# A nanobody against a bacterial acylphosphatase

The target, an acylphosphatase from Bacillota: MTFKKKLRKFQNNYVSNKVKNTVIPKFKTSPIVRKKIIFSGKVQKVGFRFETFELANKLELKGYVKNTNNNTVELEVQGEEERIDFLIKNMINLKRAKVVDVEIVEIPLLEDESDFIIIKG

The starting nanobody: QVQLVESGGGLVQAGGSLRLSCAASESTVDDYTIGWFRQAPGPEREFVATIISGLDFPYYRNSVKGRFTISRDNAKNTVYLQMNNMKPEDTAVYYCAAKVGGISTNPGAYDYWGQGTQVTVSS

Here is the predicted structure of the unmutated complex.
Amino acid sequence: MTFKKKLRKFQNNYVSNKVKNTVIPKFKTSPIVRKKIIFSGKVQKVGFRFETFELANKLELKGYVKNTNNNTVELEVQGEEERIDFLIKNMINLKRAKVVDVEIVEIPLLEDESDFIIIKG
Amino acid sequence: QVQLVESGGGLVQAGGSLRLSCAASESTVDDYTIGWFRQAPGPEREFVATIISGLDFPYYRNSVKGRFTISRDNAKNTVYLQMNNMKPEDTAVYYCAAKVGGISTNPGAYDYWGQGTQVTVSS
């Protein structure tokens, strides 16, 4: 196992424990929507995708998160809008990262999506 | 249906301050995500700031961060945009807009719009 793999495993364990201890509020029922979100700033190589993945699953959301070639993180997320907005708030406030800008647009729903995944570059 | 009326625009010297108001009627402003947008000469409305219904979380475009503050006063059914340290580049017509549901920085996601208020920043 390389040094980079050891470091990533350690970081993933930290993120998993942090998300496990995150208090999830009781959400009102809200419409199912899909949003495409681009996070800009210091958002790659800081465990951003893995924290998005862990929190999205805890929130029962579907979609994907990936790094882009432009040093941004792209997220498509589908589910109850109040849960999506909670995810967005938490990722904007992530102290390990420095989110400088966020683009958020509503996009059409997908019918055949069963999970939330990390797309690897 | 919510109706929105902007006020507080005008002429200000560079470095000065203005506070814009977005008064809502026919519905409670707290039930909506409220955004401020601006349009300089040109075709596109530019996102400025938003305040998320239910989470009390303001979000700003990067170029106004630290200078502008969005806030909500539910007793007056009004959202404010406090604009400090204004620059000539802030010159635009400012629009208040509302949508049901959560955050968006896309003007096309907003269903209800005010008529706009002119803000002019002189050198």
């Amino acid at each position: 196992m390389t040094f980079k793999k050891k470091l990533r495993k350690f970081q993933n364990n930290y993120v998993s424990n942090k998300v496990k201890n995150t208090v999830i509020p009781k959400f009102k029922t809200s419409p199912i929507v899909r949003k495409k979100i681009i996070f800009s700033g210091k958002v790659q190589k800081v465990g951003f995708r893995f924290e998005t993945f862990e929190l999205a699953n805890k929130l029962e959301l579907k979609g994907y998160v990936k790094n882009t070639n432009n040093n941004t993180v792209e997220l498509e997320v589908q589910g109850e809008e109040e849960r999506i907005d909670f995810l967005i708030k938490n990722m904007i406030n992530l102290k390990r990262a420095k989110v400088v800008d966020v683009e958020i647009v509503e996009i059409p729903l997908l019918e055949d999506e069963s999970d939330f995944i990390i797309i690897k570059g | 249906q919510v109706q929105l009326v902007e006020s507080g625009g005008g002429l200000v010297q560079a470095g000065g301050s203005l506070r814009l108001s977005c008064a809502a009627s026919e519905s409670t402003v707290d039930d909506y995500t409220i955004g401020w947008f601006r349009q300089a000469p040109g075709p596109e409305r530019e996102f400025v700031a938003t305040i998320i219904s239910g989470l009390d979380f303001p979000y700003y475009r990067n170029s106004v961060k630290g200078r502008f503050t969005i806030s909500r006063d539910n007793a007056k059914n009004t959202v404010y945009l406090q604009m400090n340290n204004m620059k000539p580049e802030d010159t635009a017509v400012y629009y208040c807009a509302a949508k049901v549901g959560g955050i968006s920085t896309n003007p096309g996601a907003y269903d209800y719009w005010g008529q706009g208020t002119q803000v002019t920043v002189s050198s």

The site combines a helix with a neighbouring strand. The target helix presents acidic E81, E82 and D85, followed by F86, I88, K89 and I92, which offer nonpolar surface. The strand, target V100 to E106, offers backbone groups for hydrogen bonding. Target K35 and a loop bearing K28 and P31 lie alongside.

The nanobody's CDR2 lies against the helix and reaches the start of the strand, while CDR3 spans from target E81 to the strand. Numbering is sequential along each chain and follows no antibody scheme. Residues belong to the binder unless marked as the target's.

All structures and changes in binding described here are computed, and none is measured. Each design is made from the best so far, the incumbent, and replaces it only by ranking higher.

## 1. G54S

The swap G54S in CDR2 ranks higher than the start and becomes the incumbent. Glycine has no steady partner, whereas serine brushes target E82. A small hydroxyl plausibly suits this acidic end of the helix, though so light a contact leaves room for an effect on loop shape.

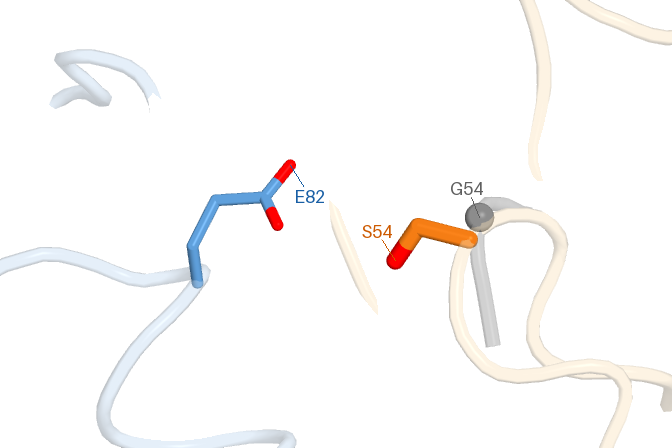
G54S beside target E82, with the old side chain gray, the new one orange and target residues blue. Here and below, any dashes link polar atoms that lie close in one sampled model; the text counts only contacts that most of the models share.

## 2. N106D

N106D in CDR3 gives a better predicted binder and is kept. Asparagine rests against target V105, while aspartate only grazes target I104 and V105. The side chain keeps its size and gains a charge, but its lighter contacts do not explain the improvement.

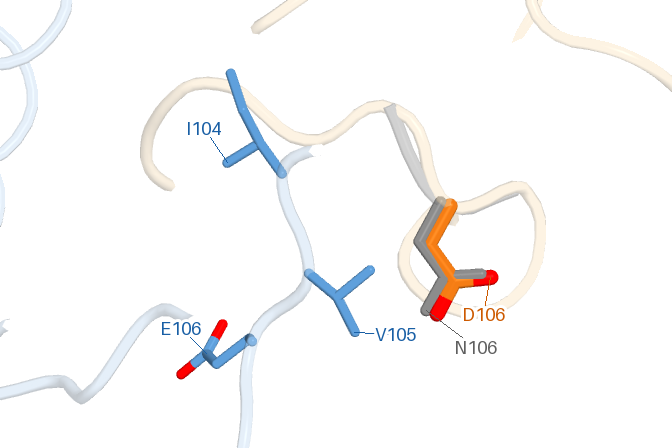
N106D with target I104, V105 and E106.

## 3. V29F/I52N/G101S/P107S

With V29F/I52N/G101S/P107S the nanobody is more likely to bind, by the model, and all four swaps carry forward. In CDR2, N52 hydrogen-bonds to target D85, which isoleucine hardly reaches. In CDR3, S101 sits more firmly against target E81 than glycine does. Positions 29 and 107 have no steady contact before or after.

Elsewhere, D31 gains a salt bridge to target K28, F57 reaches target I88, and L55 trades packing for a backbone hydrogen bond at target K89. Y59 loses a hydrogen bond to target D101. Small polar groups probably suit the acidic helix, but no swap can be credited alone.

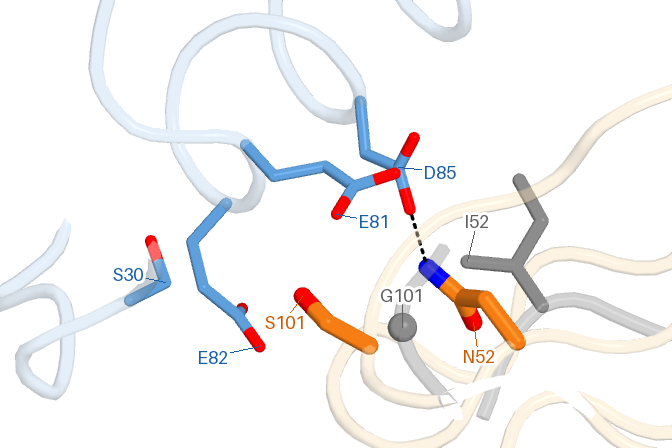
G101S and I52N with target S30, E81, E82 and D85.

## 4. F57Y

F57Y in CDR2 ranks lower, so the incumbent stands. Phenylalanine lies against target I88, K89 and I92. Tyrosine keeps only the lysine contact, and the L55 backbone loses its hydrogen bond to that same residue. The added hydroxyl seems poorly accommodated on this largely nonpolar patch.

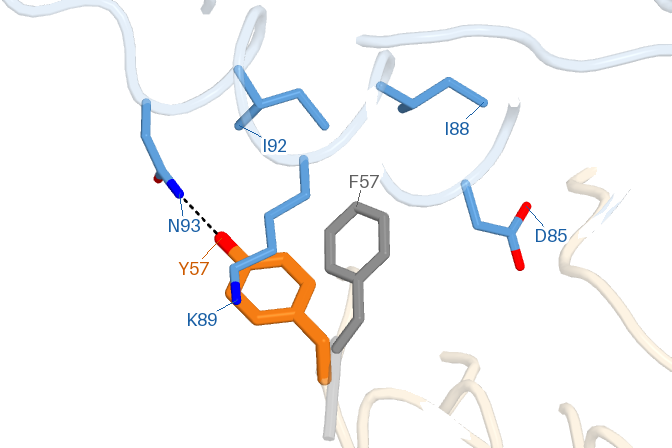
F57Y among target D85, I88, K89, I92 and N93.

## 5. S53Y/Y59N/S101K

The design S53Y/Y59N/S101K is a poorer predicted binder and is dropped. Y59 covers target I92 and V102 and hydrogen-bonds to the latter's backbone, whereas the shorter asparagine only skims both. K101 gives up serine's contact with target E81 and brings a positive charge near target K28. Y53 loses serine's faint touch on target E82. Lost packing and charge repulsion are both plausible causes.

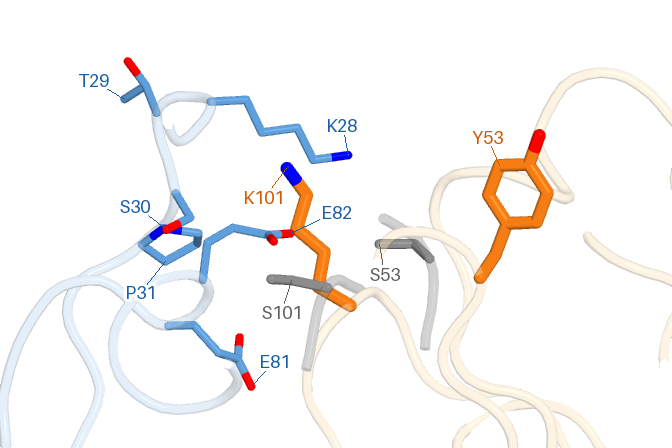
S101K and S53Y with target K28 to P31, E81 and E82.

## 6. D30S/P58T

D30S/P58T ranks higher and takes over as incumbent. D30 in CDR1 just reaches target K28, but S30 has no steady contact, nor does either residue at CDR2 position 58. I103 gains packing against target D85 and I88, while the links from D31, N52 and S54 to target K28, D85 and E82, respectively, disappear. These mixed changes offer no clear explanation, although removing a proline may let the loop settle differently.

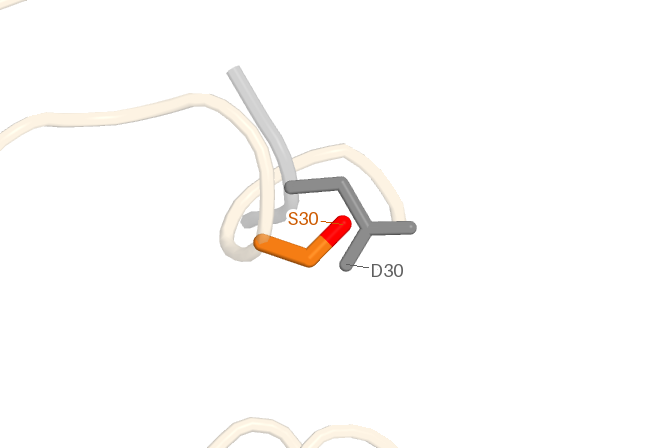
D30S, with the old binder laid onto the new pose and no target residue near enough to draw.

## 7. L55F/D56R/S104G/D106P

L55F/D56R/S104G/D106P is far less likely to bind, by the model, and is discarded. No reliable complex emerges, so only the old contacts can guide interpretation. L55 rests on target D85, the backbones of L55 and D56 bond to target K89, S104 bonds to the target I104 backbone, and D106 meets target V105. Arginine may repel the lysine, while glycine and proline could distort the CDR3 stretch that follows the strand.

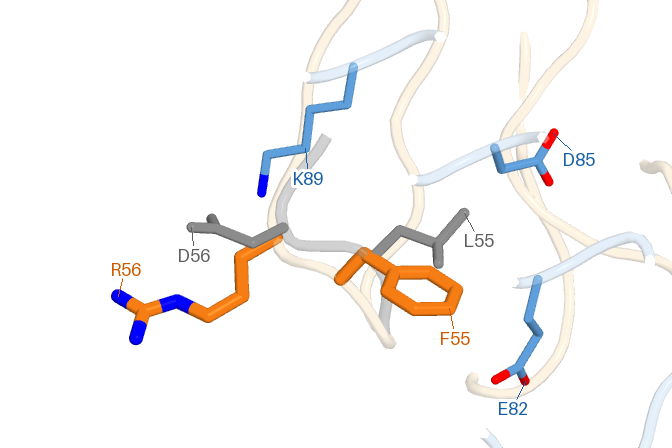
L55F and D56R laid onto the earlier design's pose, with target E82, D85 and K89.

## 8. S104L/T105W

The CDR3 pair S104L/T105W ranks far lower and is not kept. In the incumbent, both residues hydrogen-bond to the backbone of target I104, and T105 also pairs with it main chain to main chain. The variant cannot be placed with confidence. Replacing two small hydroxyl-bearing side chains with bulky ones probably prevents the close approach that this pairing requires.

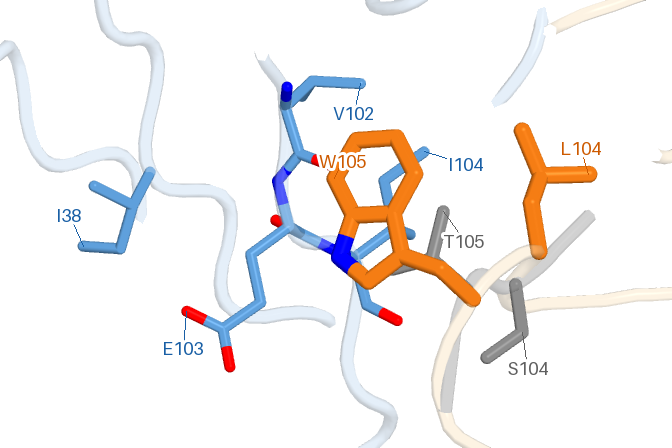
T105W and S104L laid onto the earlier design's pose, with target I38, V102, E103 and I104.

## 9. F57Y

F57Y, now made with S30 and T58 present, gives a far poorer predicted binder, and phenylalanine stays. The ring leaves target I92 for target D85 and F86, retaining target K89. L55 loses its contacts with target D85 and K89. S54 gains a hydrogen bond to target E82, and K99 bridges to target E106 while nearing the like charge of target K35. In both backgrounds tyrosine loses target I92, which suggests that an unsubstituted ring fits here better.

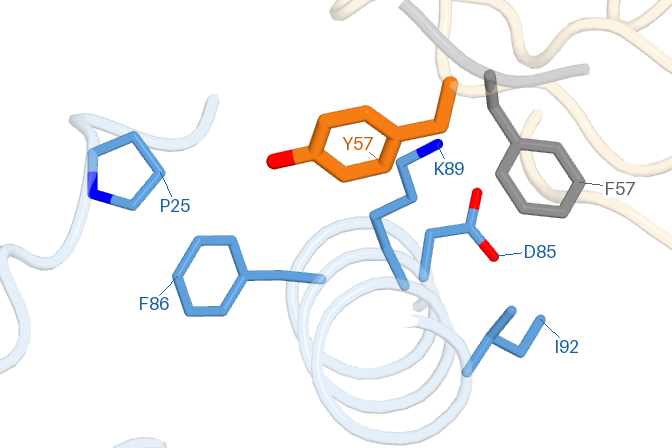
F57Y with target P25, D85, F86, K89 and I92.

## 10. L55M/D56G/V100I

L55M/D56G/V100I is a better predicted binder and becomes the incumbent. M55 keeps leucine's contact with target D85 and adds target F86, although positions 55 and 56 give up their backbone bonds to target K89. In CDR3, I100 reaches target P31, where valine has no steady partner.

The D31 salt bridge to target K28 and the N52 bond to target D85 return, and S53 also bonds to that lysine. N62, S101 and I103 each lose a contact. Longer nonpolar side chains may help by covering more surface, but their share cannot be separated from glycine's.

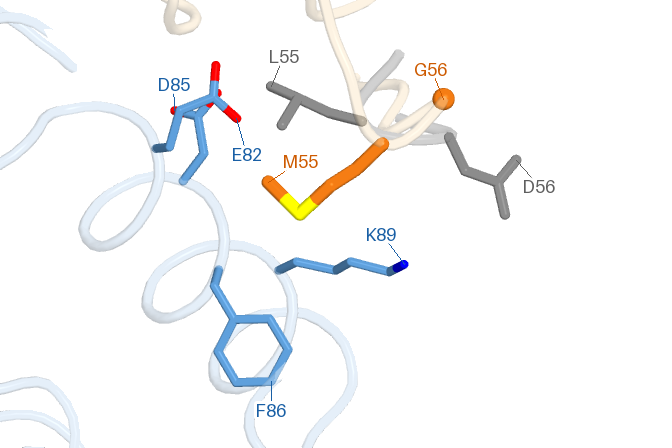
L55M and D56G with target E82, D85, F86 and K89.

## 11. G102I

The single CDR3 swap G102I ranks far lower, leaving the incumbent in place. Glycine hydrogen-bonds through its backbone to target E81, and with isoleucine the model finds no dependable arrangement. A branched side chain may crowd the helix or disfavor a backbone shape that glycine adopts easily.

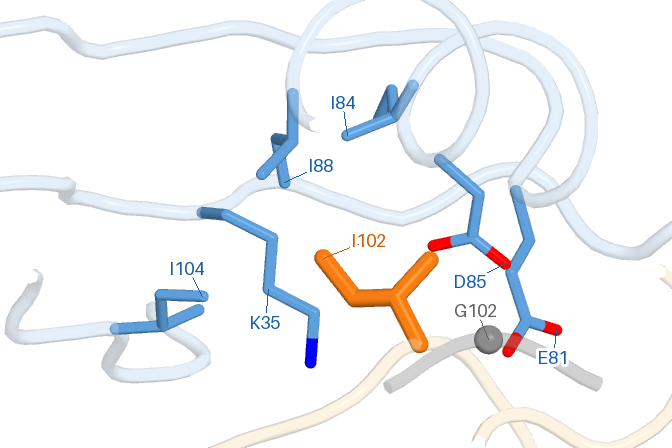
G102I with target K35, E81, I84, D85, I88 and I104.

## 12. G102F

G102F makes binding far less likely, by the model, and glycine is retained. Again the complex is too uncertain to show what becomes of the bond to target E81. Two differently shaped side chains fare alike, suggesting a lack of room or a need for glycine's flexibility. Smaller replacements are untested.

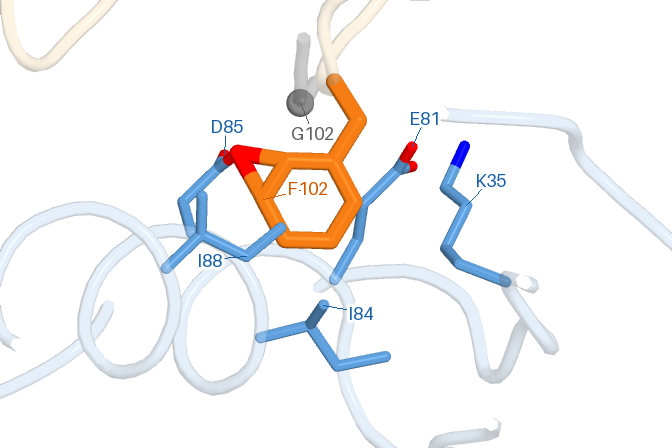
G102F with target K35, E81, I84, D85 and I88.

## 13. F29I/M55I/I100V/S104T

F29I/M55I/I100V/S104T is a far poorer predicted binder and is set aside. I55 only grazes target F86, where methionine lies against both it and target D85. Valine at position 100 no longer reaches target P31. T104 preserves the bond to the target I104 backbone, and position 29 remains without a steady contact.

D31 also loses its salt bridge, and S101 exchanges packing on target E81 and a bond to target E82 for a bond to the former. Reduced packing at 55 and 100 would agree with design 10, though neither position is isolated.

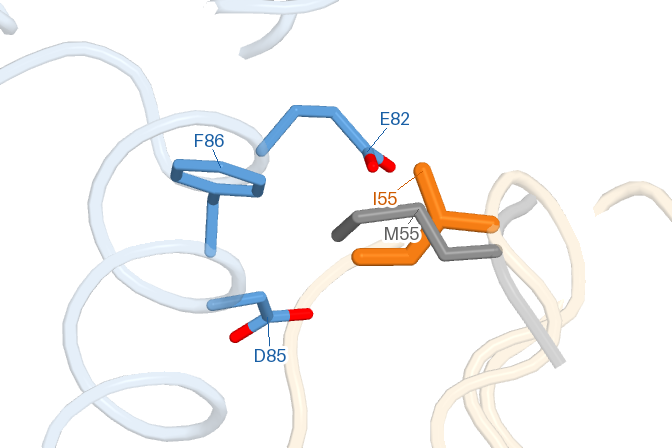
M55I with target E82, D85 and F86.

## 14. N52L/F57S/Y59P/T105R

N52L/F57S/Y59P/T105R ranks far below the incumbent and goes no further. It yields no trustworthy structure of the complex. The swaps remove the amide that bonds to target D85, the ring on target I88 and K89, the ring on target I92 and V102, and the threonine paired with target I104. Any of these losses could contribute.

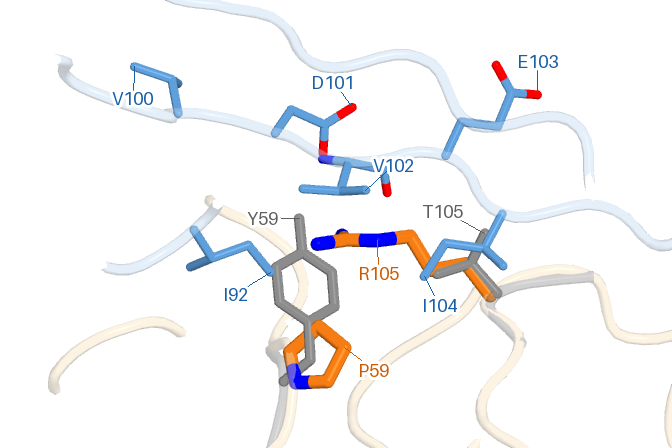
T105R and Y59P laid onto the earlier design's pose, with target I92 and V100 to I104.

## 15. S54I/Y59F/D106T

By the model, S54I/Y59F/D106T is far less likely to bind, and the incumbent holds. I54 touches target K28 and E82 but lacks serine's hydrogen bond to the glutamate. F59 still covers target I92 and V102, without the hydroxyl that bonds to the valine's backbone. T106 meets target V105 more lightly than aspartate does. S53 loses its bond to target K28, while N62 gains contact with target V100. Since much of the packing survives, the lost hydrogen bonds are a likely cause.

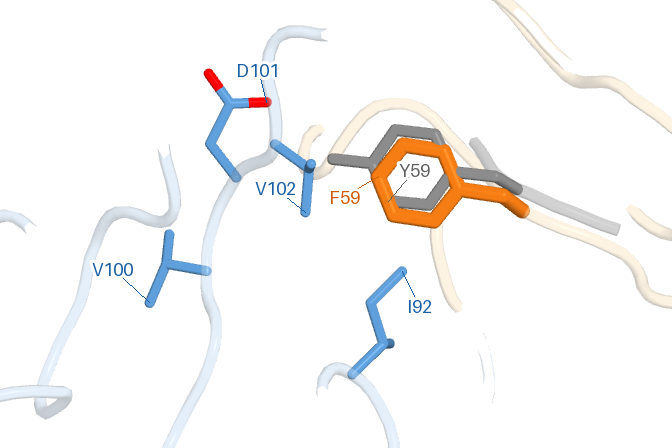
Y59F with target I92, V100, D101 and V102.

## What the target asks of a binder

The best overall is design 10, which ranks far higher than the start and carries V29F/D30S/I52N/G54S/L55M/D56G/P58T/V100I/G101S/N106D/P107S.

Its sequence: QVQLVESGGGLVQAGGSLRLSCAASESTFSDYTIGWFRQAPGPEREFVATINSSMGFTYYRNSVKGRFTISRDNAKNTVYLQMNNMKPEDTAVYYCAAKISGISTDSGAYDYWGQGTQVTVSS

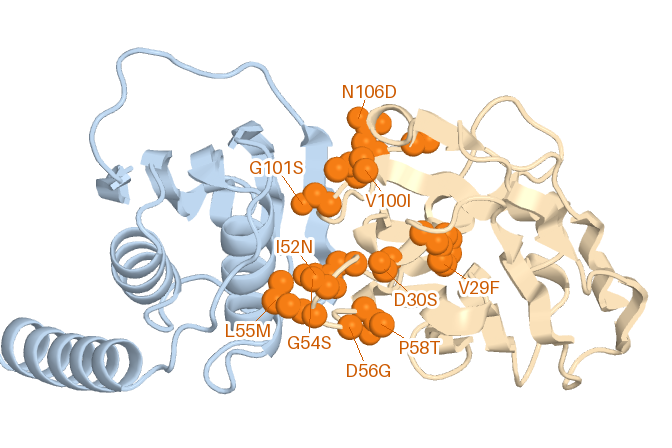
The final complex, with the target pale blue, the binder pale orange and side chains that differ from the start as orange spheres.

The predictions favor small polar side chains at 52, 53, 54 and 101, facing target E81, E82 and D85, with salt bridges from D31 and K99 to target K28 and E81. They favor nonpolar packing nearby: M55 on target F86, F57 on target I88 and K89, and I100 on target P31. Y59 supplies both a ring and a hydrogen bond where helix meets strand. In CDR3 they favor glycine at 102, I103 against target I104, small hydroxyl-bearing residues at 104 and 105 along that residue's backbone, and aspartate over asparagine at 106.

The clearest things to avoid, each shown by single swaps, are tyrosine at 57 and bulk at 102. Combined swaps argue less directly against large side chains at 104 and 105, positive charge near the target's lysines, and removing the hydroxyls at 54 and 59.